Substitutions in a minibinder against a Chelatococcus STAS domain-containing protein

Target sequence: MTGLSLTETTPDATILDVDLSGVEMTRLSALYLAINTAKDVLAVHCATSSGAVEDLLGFEVERLSFMLAAVQEEATHRLPNDLTERRARADIIARWGLECGQWRWVADGVKAANAA

Starting binder, 71 residues: MSRIEKAEAELKILVKALMSREHISKPMRELIAEYAERFQDLKENSPDDDDKFEKLIADFEEKIAEVLASE

Structure prediction before any mutation:
């Protein structure tokens, strides 16, 4: 096996080829939560690993973080059409705030979800 | 790790666990908002008062239990 270099395998075509603009807001919210959960699991294992395993897990954690940012950007650029969409969007904002360590974003998001 | 940094890490763990569910009740959302704002206010206004940070987290944990018990 000739081993695959992680730095040489980073064409993001598969991730960036997914057109999020057509994804319903509630589906974006579910997607955000799923990706975030996967990232958190890998991050825990990364923290207890070393060497090549740590590098691989760290690469995947970073890739999933870029996906979270992309989902969050799509959700924030849209205007929600009804109460369900307002709540879904607000949940993404709150979770993104938590990911970024921004407690005011967390508070704002969860309050907006309640008002919606 | 400082006592305040530990308190912030604990708050993050608690909030992340509460928000990992697909459904978050209205009382729980209100509680999260209140304690996120109060934590940030402490960071801005009383950044060296370890006891206030630790008390805030302890109060949050108690209130979480109360909300969950009422659901």
């Amino acid at each position: 096996m000739t081993g695959l270099s992680l730095t040489e395998t980073t064409p993001d075509a598969t991730i960036l080829d997914v057109d999020l603009s057509g994804v319903e807001m509630t589906r974006l919210s579910a997607l955000y939560l799923a990706i975030n959960t996967a990232k958190d699991v890998l991050a825990v294992h990364c923290a207890t690993s070393s060497g090549a395993v740590e590098d691989l897990l760290g690469f995947e954690v970073e890739r999933l973080s870029f996906m979270l940012a992309a989902v969050q950007e799509e959700a924030t650029h849209r205007l929600p059409n009804d109460l369900t969409e307002r709540r879904a969007r607000a949940d993404i904002i709150a979770r993104w705030g938590l990911e970024c360590g921004q407690w005011r974003w967390v508070a704002d998001g969860v309050k907006a979800a309640n008002a919606a | 790790m400082s006592r305040i940094e530990k308190a912030e890490a604990e708050l993050k763990i608690l909030v992340k666990a509460l928000m990992s569910r697909e459904h978050i009740s209205k009382p729980m959302r209100e509680l999260i908002a209140e304690y996120a704002e109060r934590f940030q206010d402490l960071k801005e206004n009383s950044p060296d008062d370890d006891d206030k940070f630790e008390k805030l987290i302890a109060d949050f944990e108690e209130k979480i239990a109360e909300v969950l018990a009422s659901e």

All structures and binding effects here are computed, and only experiments could confirm them.

1. What do E8D, L11F and M19L do to the starting binder, the first parent? Predicted affinity hardly changes, so the parent stays. D8 keeps a hydrogen bond to target W103 but loses nonpolar contact, while F11 meets that ring as leucine did. L19 retains the backbone hydrogen bond to target R95 and shifts its side-chain contact from target A94 and R95 to L98. These similar side chains seem to do similar jobs.

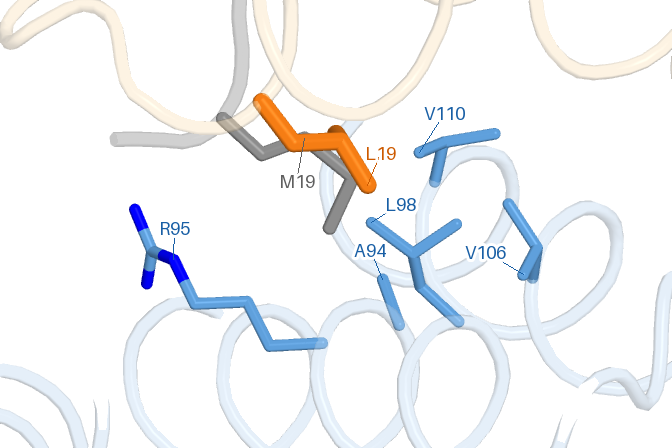
M19L near target A94, R95 and L98, with the old side chain gray, the new one orange and target residues blue. Only one of the repeated predictions is pictured each time, with dashes for its possible hydrogen bonds; the discussion ignores those that don't recur across predictions.

2. How does E8D fare alongside E44P? The variant is predicted to bind more weakly and is dropped. This time D8 loses steady contact with target W103, and P44 gives up the salt bridge to target R104. Since E8D was tolerated in step 1, proline, which disrupts helices, is the likelier cause.

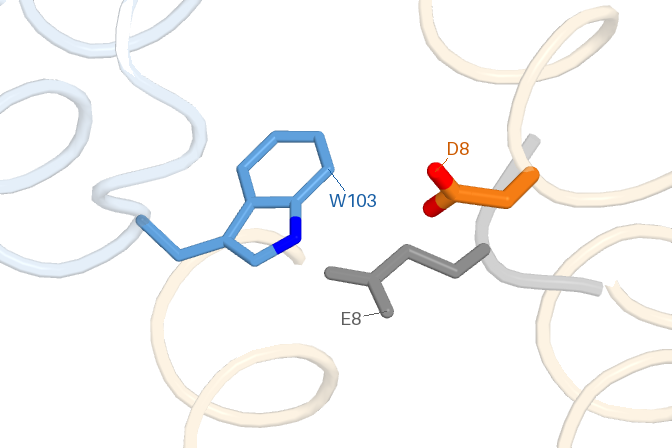
E8D beside target W103.

3. What follows from K12V and A36F? They are expected to reduce affinity, and neither is kept. The shorter V12 no longer reaches target L98. F36 adds a contact there, but binder L11, V15 and F39 all lose target W103, suggesting that the bulky ring crowds the interface.

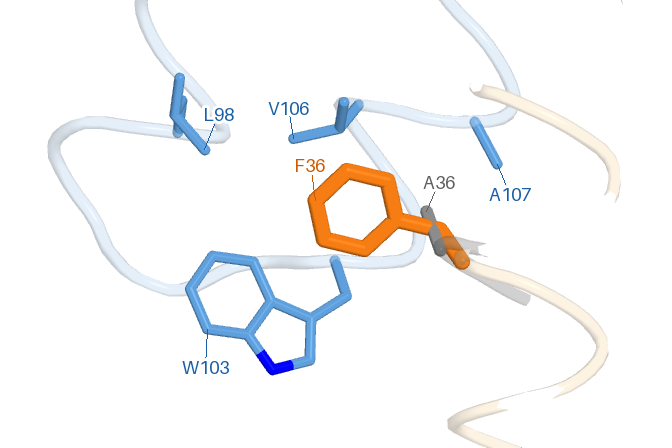
A36F among target L98, W103, V106 and A107.

4. What is the effect of K26L with Q40N? Predicted binding is about the same, and the parent remains. L26 still touches target N114, without the backbone hydrogen bond. N40, one carbon shorter than glutamine, now only grazes target R104. Neither original interaction appears essential here.

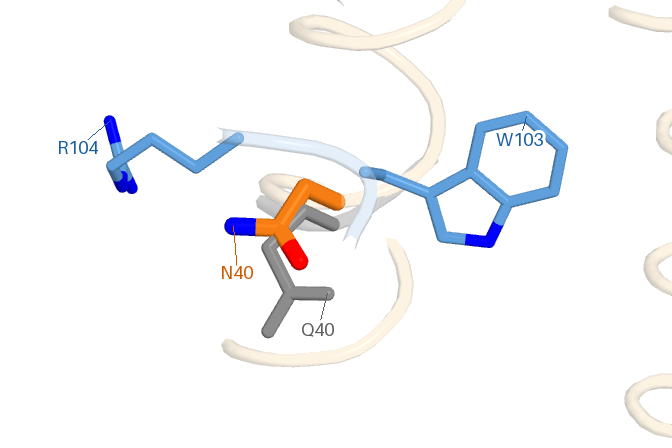
Q40N near target W103 and R104.

5. How does the binder respond to E8M and K12F? It is predicted to bind much more weakly, so both are discarded. M8 lies against target W103 but cannot replace glutamate's hydrogen bond. F12 trades target L98 for G101, and binder V15 loses W103. Added hydrophobicity seems a poor substitute for the original fit, though the two effects cannot be separated.

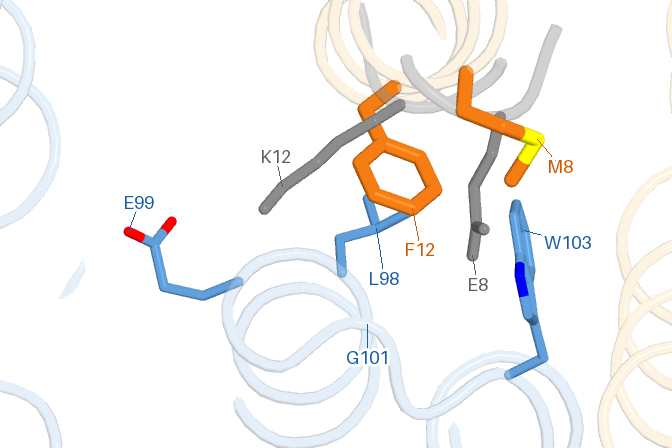
K12F and E8M with target L98, E99, G101 and W103.

6. What happens with M19R and R29L? Expected affinity stays level, and the parent is retained. R19 takes over the salt bridge to target D91 from binder R29, but puts a positive charge near target R95 and loses methionine's nonpolar contacts. L29 rests against target V110 and N114, ending a close approach of like charges with target R87. Gains and losses may cancel.

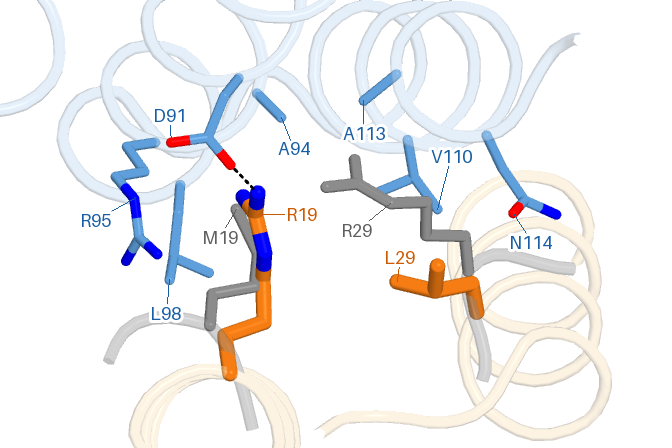
M19R and R29L with target D91, R95, V110 and N114.

7. What comes of A36S and F39M? The variant is predicted to bind more tightly and becomes the parent. S36 keeps alanine's contacts with target W103 and V106 and adds A107. M39 meets W103, as phenylalanine did. A small residue and a flexible one may settle more easily around the tryptophan, but neither can be credited alone.

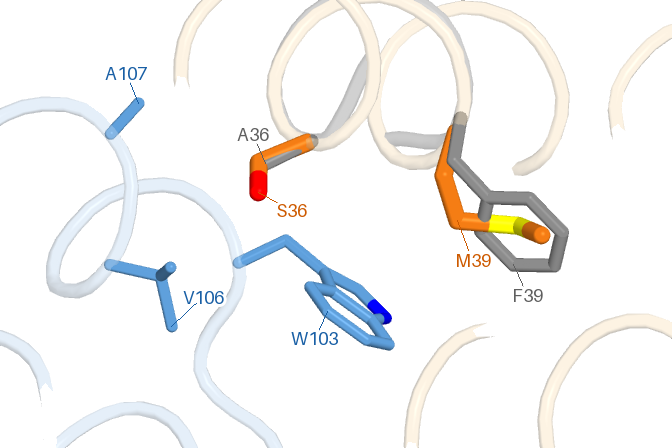
A36S and F39M beside target W103, V106 and A107.

8. Where do S20D and A33I lead? They are expected to enhance affinity, and both are carried forward. Serine only brushed target L33, whereas D20 forms a salt bridge with target R95. I33 exchanges target A107 for the hydrophobic V110 while keeping K111. Binder Q40 also gains hydrogen bonds to the backbone of target W103 and R104. These additions plausibly outweigh the polar contacts lost elsewhere.

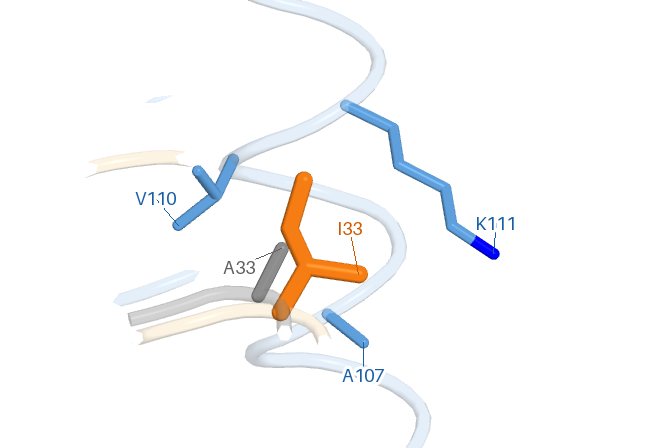
A33I next to target A107, V110 and K111.

9. How do V15W, R29N and I32Y compare with the parent? A large drop in affinity is predicted, so the parent stands. W15 spreads from target L98 onto W103, V106 and V110, while Y32 finds no lasting partner. N29 keeps the hydrogen bond to target N114 but loses V110. Binder K12 and S36 also lose contacts, with target W103 and V106 respectively, so the large rings may displace their neighbors.

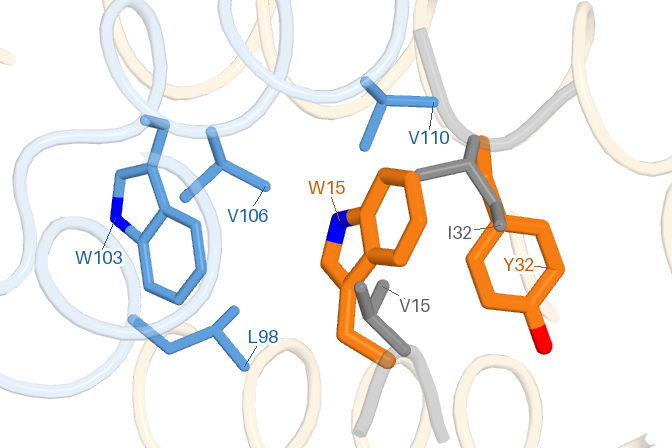
V15W and I32Y with target L98, W103, V106 and V110.

10. What do K12H, M19I and K43N bring? The design is predicted to bind more weakly and is set aside. H12 preserves lysine's contacts with target L98 and W103. I19 moves from target A94 and R95 to L98, losing the backbone hydrogen bond, and the short N43 loses its hydrogen bond to the backbone of target G101. Binder E8 also leaves W103. Any of these losses could contribute.

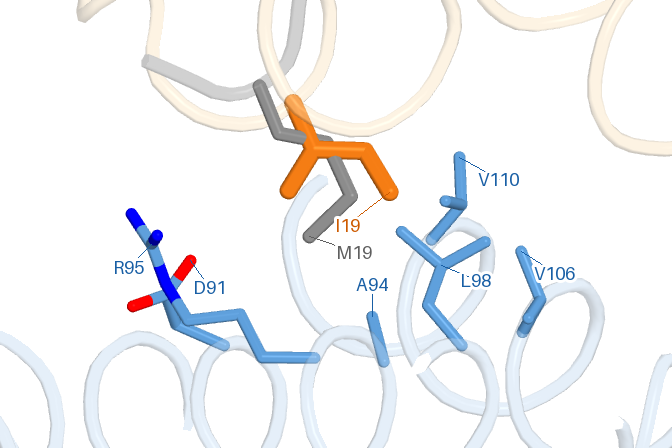
M19I near target A94, R95 and L98.

11. What results from D20M and S36F? The variant is predicted to bind far more weakly and is not kept. Its placement on the target is too uncertain to assign contacts. Methionine cannot form aspartate's salt bridge to target R95, and phenylalanine must fit where serine met target W103, V106 and A107. Together with step 3, this suggests little room at binder position 36.

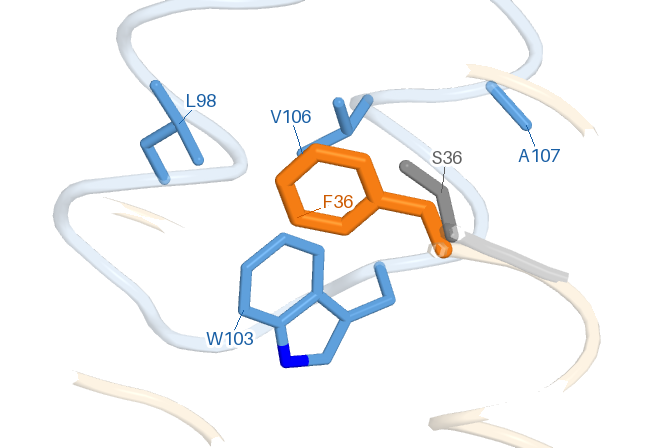
S36F, overlaid on the parent's pose, with target L98, W103, V106 and A107.

12. How does the pair R29K and E37L perform? Predicted affinity is essentially unchanged, as is the parent. K29 still touches target V110 and N114 but drops the hydrogen bond. L37 keeps target A107 and swaps the salt bridge with target K111 for contact with R104. Nonpolar contact may compensate for the lost polar interactions.

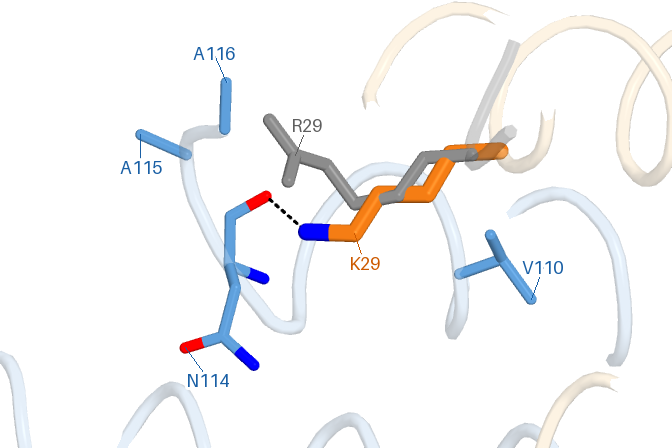
R29K near target V110 and N114.

13. What do M19L, R29A and V67I produce? This combination is predicted to bind more tightly, making it the new parent. L19 loses target A94 but keeps both side-chain contact and the backbone hydrogen bond with R95. A29 retains only a touch on target N114, and position 67, in the binder's third helix, has no lasting target contact before or after. Binder Q40 gains contact with target W103, but the contacts do not clearly explain the improvement.

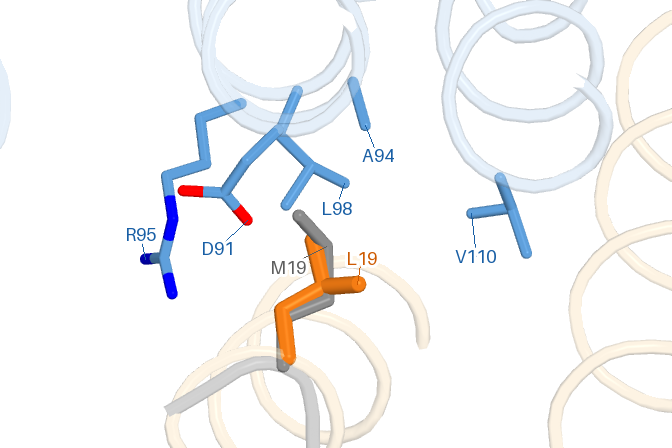
M19L with target A94, R95 and L98.

14. What is the outcome of K12H with E44Y? Expected affinity is about equal, so neither is adopted. H12 again reproduces lysine's contacts with target L98 and W103, suggesting that it was not the main problem in step 10. Y44 loses the salt bridge to target R104, which seems dispensable here.

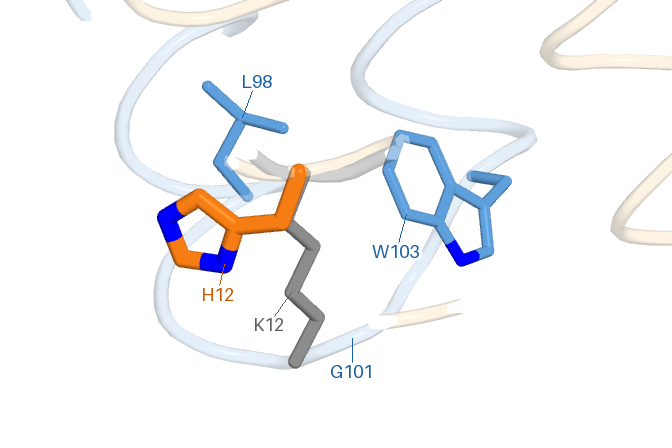
K12H beside target L98, G101 and W103.

15. How do K16F and E44R affect binding? They are expected to reduce affinity, and the parent is kept. F16 still meets target L98 but loses a hydrogen bond to target N36 and salt bridges to D40 and E99. R44 replaces attraction to target R104 with a neighboring like charge, which may cost more than simply removing the bridge.

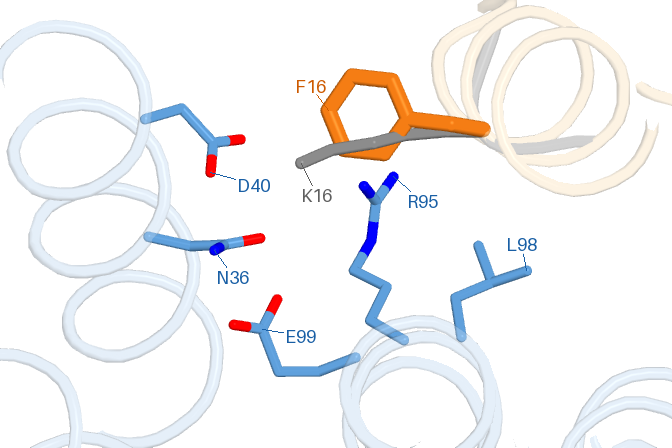
K16F among target N36, D40, L98 and E99.

16. What about M1P and K16E? Predicted binding holds steady, leaving the parent in place. Binder position 1 makes no lasting target contact either way. E16 loses both salt bridges and sits near the like-charged target D40, yet keeps the hydrogen bond to target N36 and contact with L98. Those two interactions may matter more than the charge.

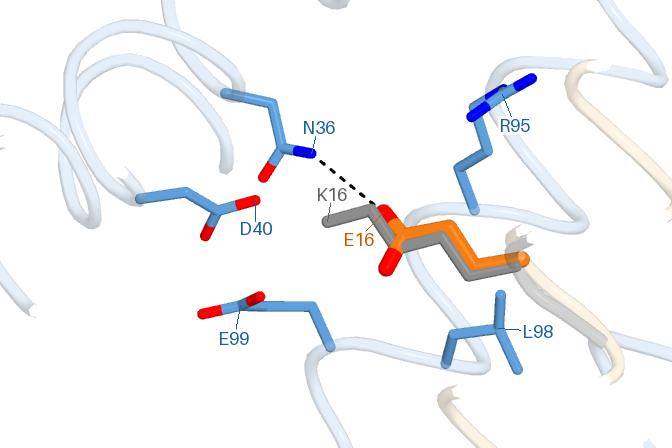
K16E with target N36, D40, L98 and E99.

17. What happens when L11V accompanies E44Y? The variant is predicted to bind much more weakly and is discarded. No reliable bound arrangement emerges. Because E44Y was tolerated in step 14, suspicion falls on V11, which is less suited to a helix than leucine and may be too short to reach target W103.

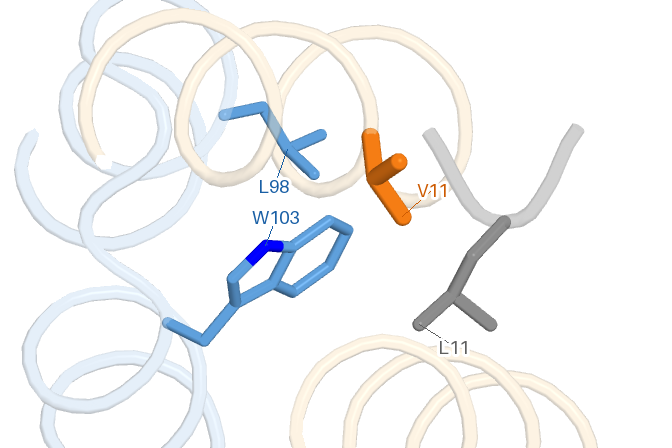
L11V, overlaid on the parent's pose, near target L98 and W103.

18. How do D20N, S36A and E44D fare? No clear change in affinity is expected, and the parent stays. N20 replaces the salt bridge to target R95 with a hydrogen bond, A36 matches serine's contacts, and D44 still pairs with target R104. Small size, more than the hydroxyl, appears to matter at binder position 36.

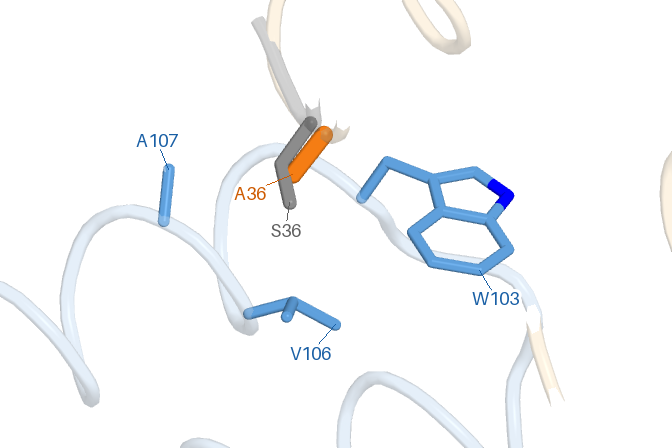
S36A beside target W103, V106 and A107.

19. What do E8V and I33M do? They are expected to reduce affinity sharply, and neither is kept. The modelled complex is too uncertain to read. Valine cannot supply glutamate's hydrogen bond to target W103, echoing step 5, while methionine may fit target V110 and K111 less well than isoleucine. Either could be responsible.

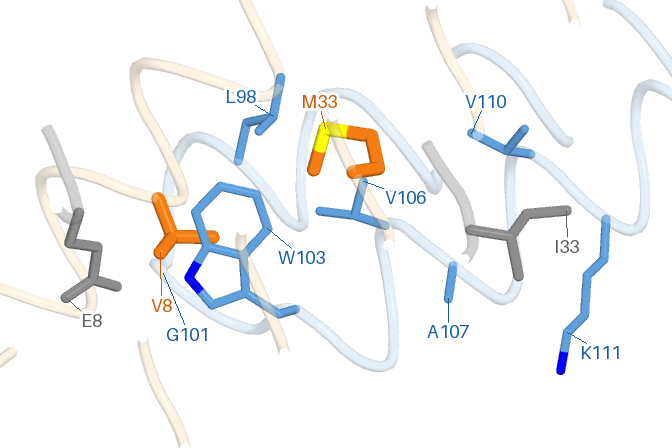
I33M and E8V, overlaid on the parent's pose, with target W103, V110 and K111.

The best design comes from step 13 and carries M19L, S20D, R29A, A33I, A36S, F39M and V67I. It is predicted to bind much more tightly than the starting binder, with a confidently modelled interface.

Final sequence: MSRIEKAEAELKILVKALLDREHISKPMAELIIEYSERMQDLKENSPDDDDKFEKLIADFEEKIAEILASE

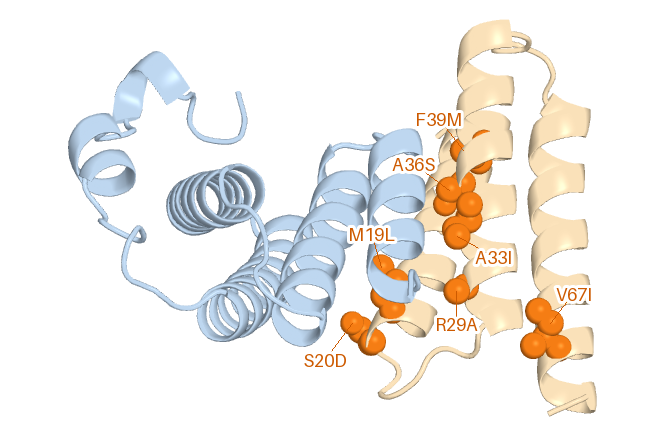
The final complex, with the target pale blue, the binder pale orange and side chains that differ from the start as orange spheres.

The predictions favor a close fit around target W103 and L98. On the binder's first helix, that means a hydrogen-bonding acid at 8, leucine or a larger hydrophobic residue at 11, lysine or histidine at 12, and valine at 15. Position 16 suits a long polar side chain that reaches target N36, while leucine at 19 and aspartate or asparagine at 20 engage target R95.

On the binder's second helix, they favor alanine at 29, isoleucine at 33 against target V110, serine or alanine at 36, and methionine at 39, with Q40 and K43 bonding to the target's backbone. Salt bridges from binder positions 16, 37 and 44 look optional. Although substitutions were always tested in groups, the predictions argue against large rings at 15 and 36, hydrophobic residues at 8, valine at 11, and proline or a positive charge at 44.